Student: The target is a DNA-binding protein, with this sequence: MSTSNDDELSMLRNQRKLELQKQIEAQASKQVEAEFAEHQKQVENSAIDSAMKKLLTPDARSRLATISLATPERSNQIKQSIIHMYESKSFKPPMSDKQLKSLLLSQSKSRHSASIRRI

The starting design is a 69-residue minibinder: SREEIIEIAEELIAEAQDDDEASLFAPLLPSAGNPEDEEDEMKFLVALMLRYMKRNGNKKALRRIILAA

Where do they meet?

Tutor: On a helical surface of the target, spanning Phe36 to Leu55 and Gln80 to Glu87. The binder uses mainly its third and fourth helices, plus Leu24 from its second. All structures here are computed, so every effect on binding is a prediction rather than a measurement.

Student: The first mutant combines D40Y and R63F. Binder Asp40 hydrogen-bonds to target Ser50 and forms a salt bridge with Lys53, while binder Arg63 lies against target Phe36. What happens?

Tutor: Predicted affinity is much lower. Phe63 still meets Phe36, but Tyr40 only grazes target Ser50 and Lys54. Losing the aspartate's polar contacts may contribute, though either mutation could be responsible.

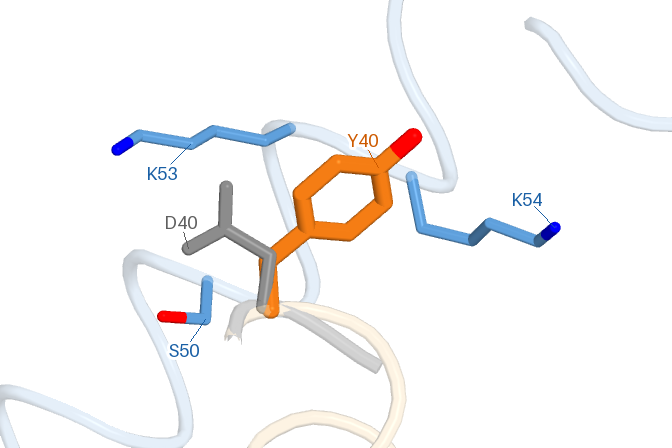
D40Y beside target Ser50, Lys53 and Lys54, with the old side chain gray, the new one orange and target residues blue. In every panel, a dashed line is a polar contact in that particular model; only those that persist from model to model count as bonds in the text.

Student: What about L48E? Binder Leu48, in helix 3, rests against target Tyr86 and Glu87.

Tutor: The modelled interface deteriorates sharply, and the binder has no reliable placement. Glutamate probably fails because it replaces hydrophobic packing with a negative charge beside Glu87.

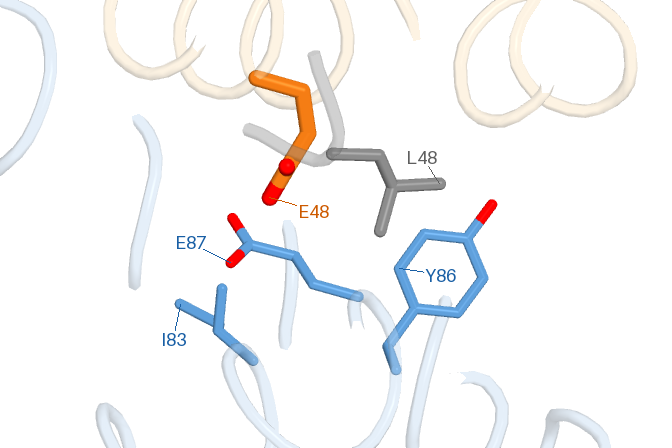
L48E with target Ile83, Tyr86 and Glu87.

Student: Next are A47W and L67F. Binder Ala47 sits against the target's own Ala47, and binder Leu67 against target Phe36.

Tutor: This is expected to be a far weaker binder, with no dependable bound structure. Facing alanines suggest helices too close to admit tryptophan, but L67F may share the blame.

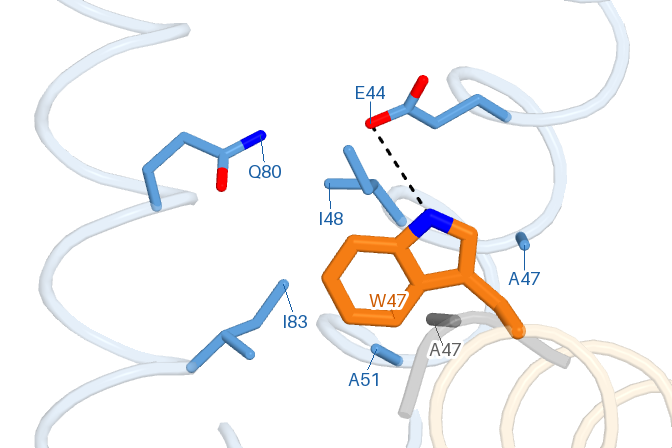
A47W among target Glu44, Ala47, Ile48, Ala51, Gln80 and Ile83.

Student: And L48D, putting a shorter acid where leucine meets target Tyr86 and Glu87?

Tutor: Predicted affinity is again far lower, and how the binder sits is uncertain. Both acids likely pay for burying a charge near Glu87, and aspartate is also poor at supporting a helix.

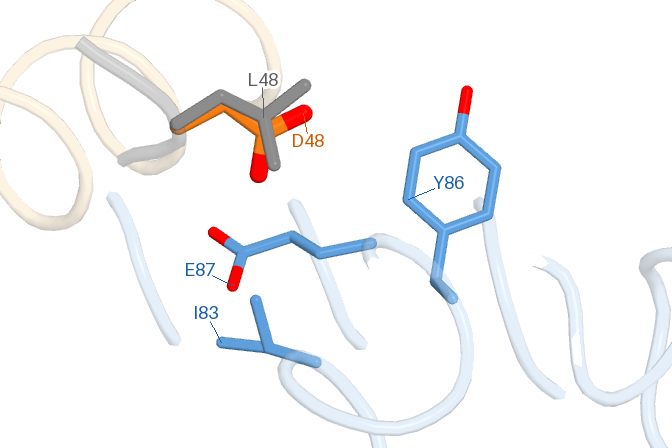
L48D, overlaid on the earlier design's pose, with target Ile83, Tyr86 and Glu87.

Student: How does R63Q fare? That replaces the helix 4 arginine lying on target Phe36.

Tutor: The modelled interface is about as good as before, so the starting design remains the current lead. Gln63 keeps the Phe36 contact, although binder Leu50 loses touch with target Glu44. Packing here apparently needs no positive charge.

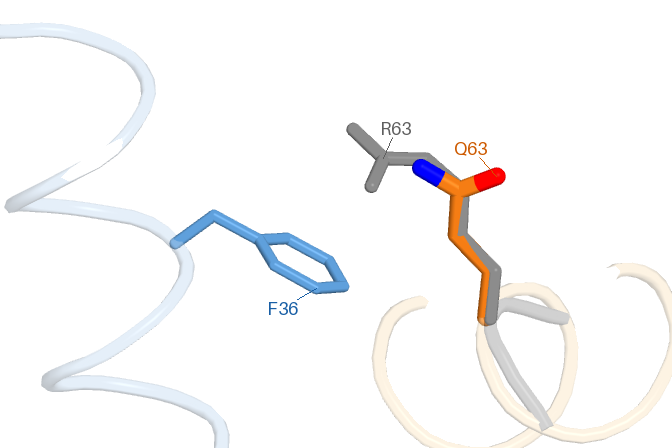
R63Q next to target Phe36.

Student: R55N changes binder Arg55, which forms a salt bridge with target Glu87. What follows?

Tutor: Predicted affinity is essentially unchanged, and the mutation is not kept. Asn55 makes no lasting contact with the target. The bridge seems dispensable, perhaps because binder Arg51 also pairs with Glu87.

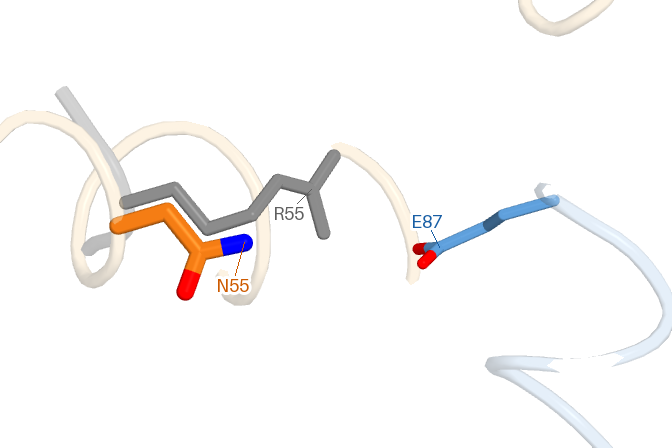
R55N near target Glu87.

Student: Now R63E with I66Q. Besides Arg63 on target Phe36, this changes binder Ile66, which touches target Phe36, Gln40 and Val43 and makes a backbone hydrogen bond with His39.

Tutor: The pair is expected to give a weaker binder. Glu63 has no stable target contact. Gln66 keeps His39 and Gln40 and adds a hydrogen bond to target Glu44, but leaves Phe36 and Val43. Reduced cover of that hydrophobic patch is a plausible cause, though the mutations cannot be judged separately.

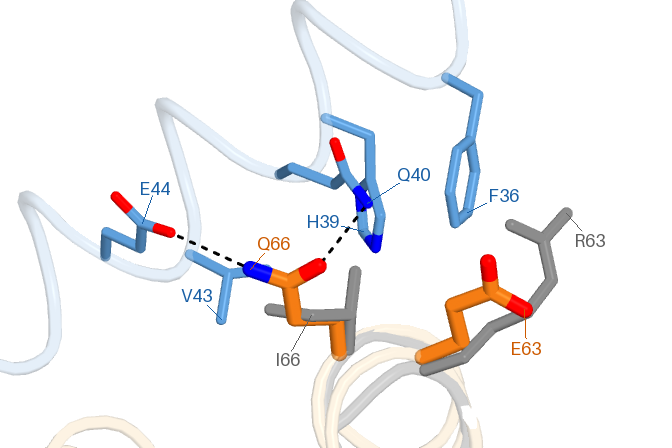
I66Q and R63E with target Phe36, His39, Gln40, Val43 and Glu44.

Student: What of K43G and L62V? Binder Lys43 hydrogen-bonds to target Ser46 and leans on Ser50, while binder Leu62 just brushes target Gln40.

Tutor: The modelled interface improves, and this mutant becomes the current lead. Gly43 only skims target Ala47 and Ser50, and Val62 stays marginal at Gln40. Binder Asp40 shifts from target Ser50 to Lys54, and binder Leu50 leaves target Glu44. Removing the lysine may let the helices settle differently, but the contacts do not clearly explain the gain or say which mutation provides it.

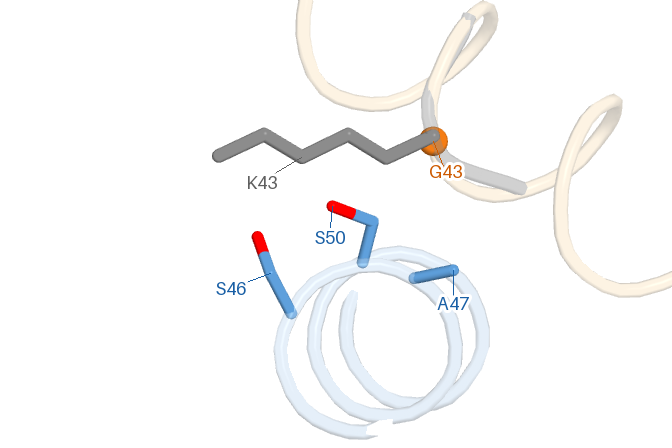
K43G facing target Ser46, Ala47 and Ser50.

Student: Then comes E41A. In the current lead, binder Glu41 makes only glancing contact with target Lys54.

Tutor: Predicted affinity is higher, so E41A is carried forward with K43G and L62V. Ala41 touches that lysine just as lightly, leaving the gain unexplained by contacts. Alanine might stabilize helix 3 or ease repulsion among the binder's nearby acids.

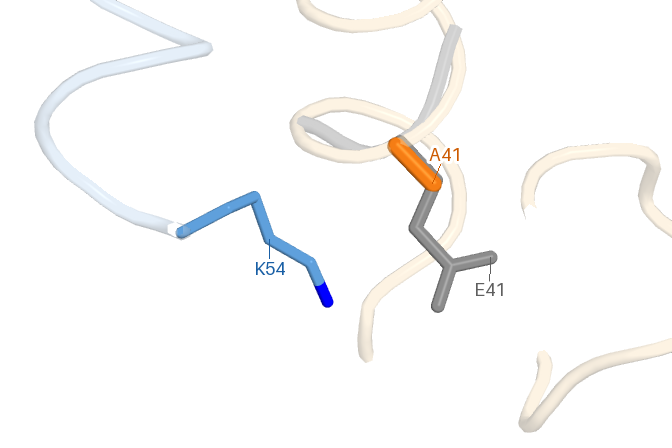
E41A near target Lys54.

Student: What does K54T do? The binder's own Lys54 forms a salt bridge with target Glu44.

Tutor: Against the current lead, the modelled interface deteriorates badly, and no trustworthy binding arrangement emerges. Threonine lacks the reach and charge to pair with Glu44, and its branching suits a helix poorly. That salt bridge may be an anchor.

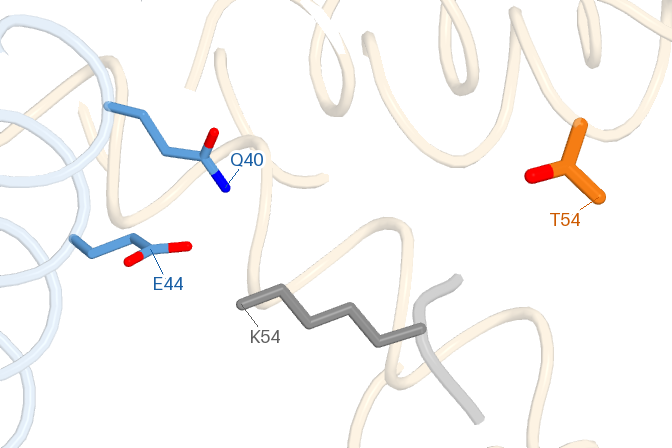
K54T, overlaid on the earlier design's pose, with target Gln40 and Glu44.

Student: Consider G43L with R63K. Binder Gly43 hardly reaches target Ala47 and Ser50, and Arg63 still rests on target Phe36.

Tutor: Predicted affinity is lower. Lys63 retains Phe36, and Leu43 packs against target Ser46 and Ser50. Binder Asp40 regains its hydrogen bond to Ser50 but stops packing against target Lys53 and Lys54. This resembles the arrangement with Lys43, suggesting that bulk at 43 is unhelpful, although R63K could also matter.

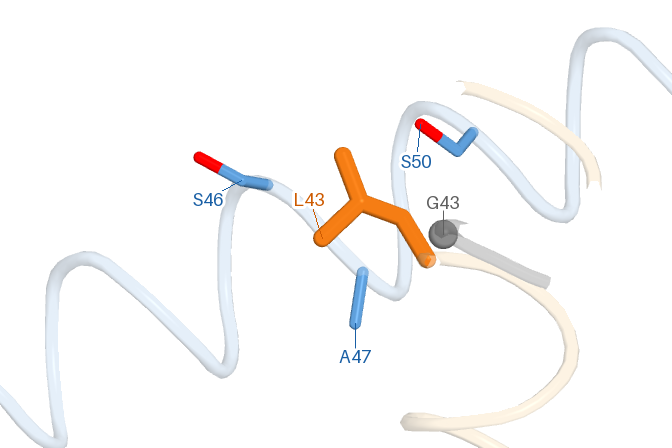
G43L facing target Ser46, Ala47 and Ser50.

Student: How about D40T and I66Y? Binder Asp40 now lies against target Lys53 and Lys54, pairing with the former. Ile66 contacts target Phe36, His39, Gln40 and Val43.

Tutor: This mutant is expected to bind about as well as the current lead, which stays. Thr40 gives up the salt bridge but packs against target Ser50 and both lysines. Tyr66 loses Phe36, keeps the rest and hydrogen-bonds to target Glu44. Both changes may be tolerated, or one may offset the other.

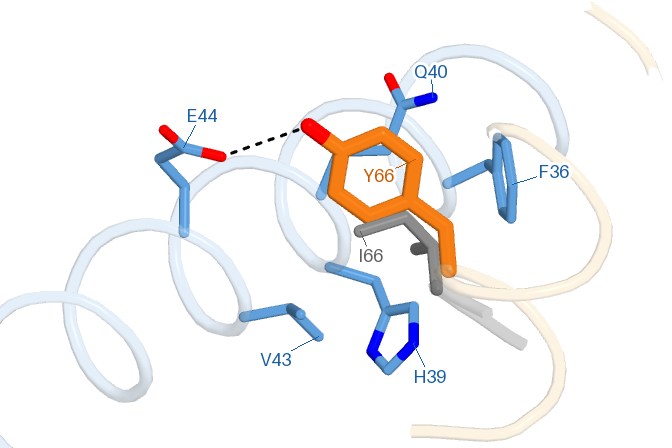
I66Y with target Phe36, His39, Gln40, Val43 and Glu44.

Student: And L24M, in helix 2, where the binder's leucine meets target Tyr86 and Glu87?

Tutor: There is no appreciable change in predicted affinity, so leucine stays. Met24 touches Glu87 but no longer Tyr86. That contact may be secondary, since binder Phe44 and Leu48 also cover the tyrosine.

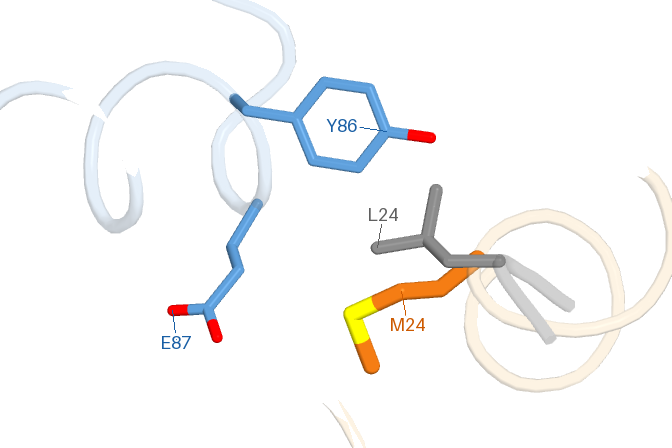
L24M beside target Tyr86 and Glu87.

Student: L48F comes with K54N. One changes the binder leucine on target Tyr86 and Glu87, the other the lysine paired with target Glu44.

Tutor: The result is expected to be a much weaker binder. Phe48 keeps the leucine's partners and adds target Ile83, while binder Leu24 loses Tyr86. Asn54 scarcely reaches Glu44. The missing salt bridge is a likely cause, given K54T, so phenylalanine's own effect remains unclear.

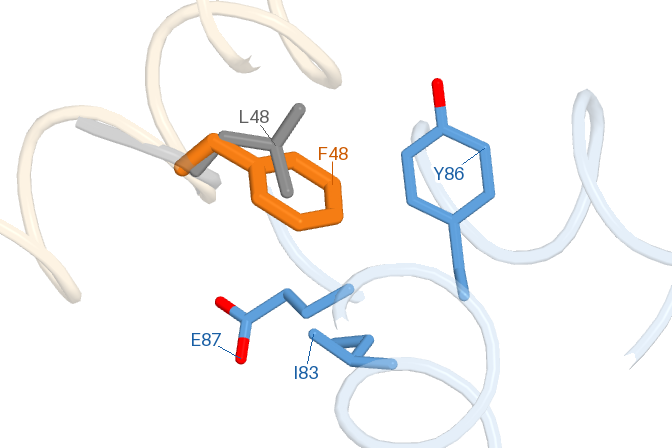
L48F with target Ile83, Tyr86 and Glu87.

Student: What happens with R51M and R55L? Both binder arginines form salt bridges with target Glu87. Arg51 also hydrogen-bonds to target Gln80 and packs against Ile83.

Tutor: The modelled interface deteriorates greatly. Met51 lies against target Ile83 and His84 without those polar bonds, Leu55 only brushes Glu87, and binder Leu48 loses its contact with it. Since R55N was tolerated, Arg51 looks more important, but the cost may come from leaving Glu87 with neither arginine.

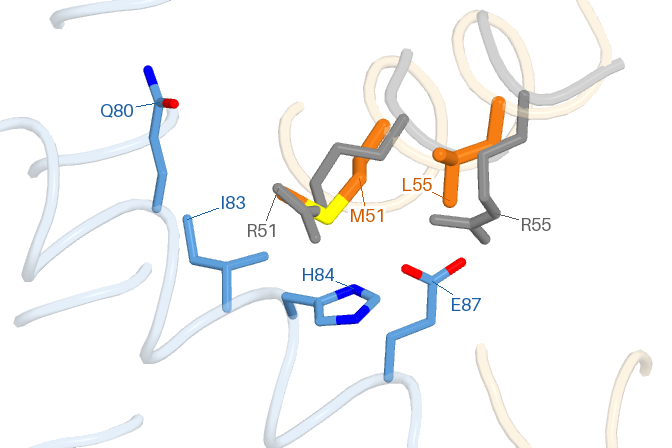
R51M and R55L with target Gln80, Ile83, His84 and Glu87.

Student: And R51E with K54M? Binder Arg51 engages target Gln80, Ile83 and Glu87, and binder Lys54 pairs with target Glu44.

Tutor: Predicted affinity is far lower, with no convincing placement on the target. Glu51 would face a like charge at Glu87, and methionine cannot form a salt bridge with Glu44. Either could be enough.

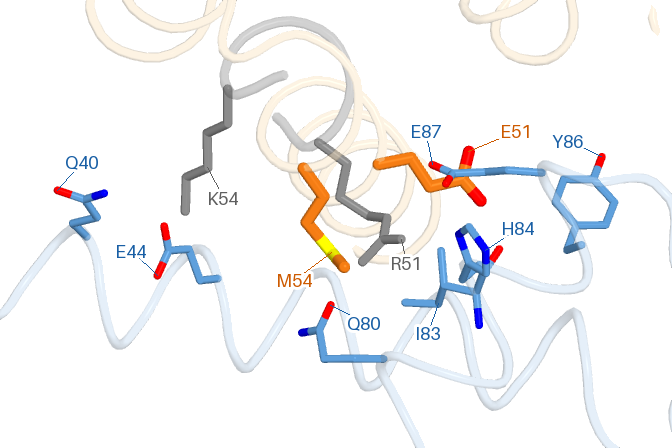
R51E and K54M, overlaid on the earlier design's pose, with target Gln40, Glu44, Gln80, Ile83, His84, Tyr86 and Glu87.

Student: Which design is best overall?

Tutor: The one carrying E41A, K43G and L62V. It is expected to be a much stronger binder than the starting design, and its interface is modelled with confidence. Its sequence is: SREEIIEIAEELIAEAQDDDEASLFAPLLPSAGNPEDEEDAMGFLVALMLRYMKRNGNKKAVRRIILAA

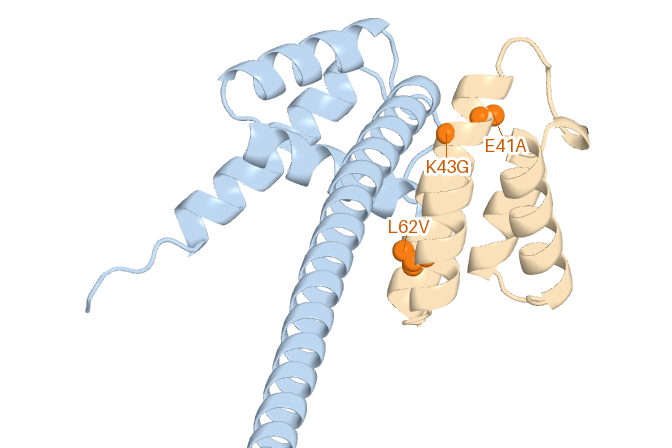
The final complex, with the target pale blue, the binder pale orange and side chains that differ from the start as orange spheres.

Student: So what does this target want from a binder?

Tutor: The predictions favor a hydrophobic center flanked by long, positive side chains. Binder Leu48 covers target Tyr86, and Phe44, which was never varied, packs against target Ala51, Lys54, Leu55 and Tyr86. Binder Lys54 pairs with target Glu44, and Arg51 with target Glu87 and Gln80. In helix 4, Arg63, Ile66 and Leu67 cover the patch around target Phe36 and Val43.

They also favor alanine at binder position 41 and, less certainly, small residues at 43 and 47. Methionine at 24, asparagine at 55 and glutamine at 63 each appear tolerated. The changes to avoid are an acid at 48, loss of the lysine at 54 and, on evidence from paired mutations only, loss of the arginine at 51 or added bulk at 47.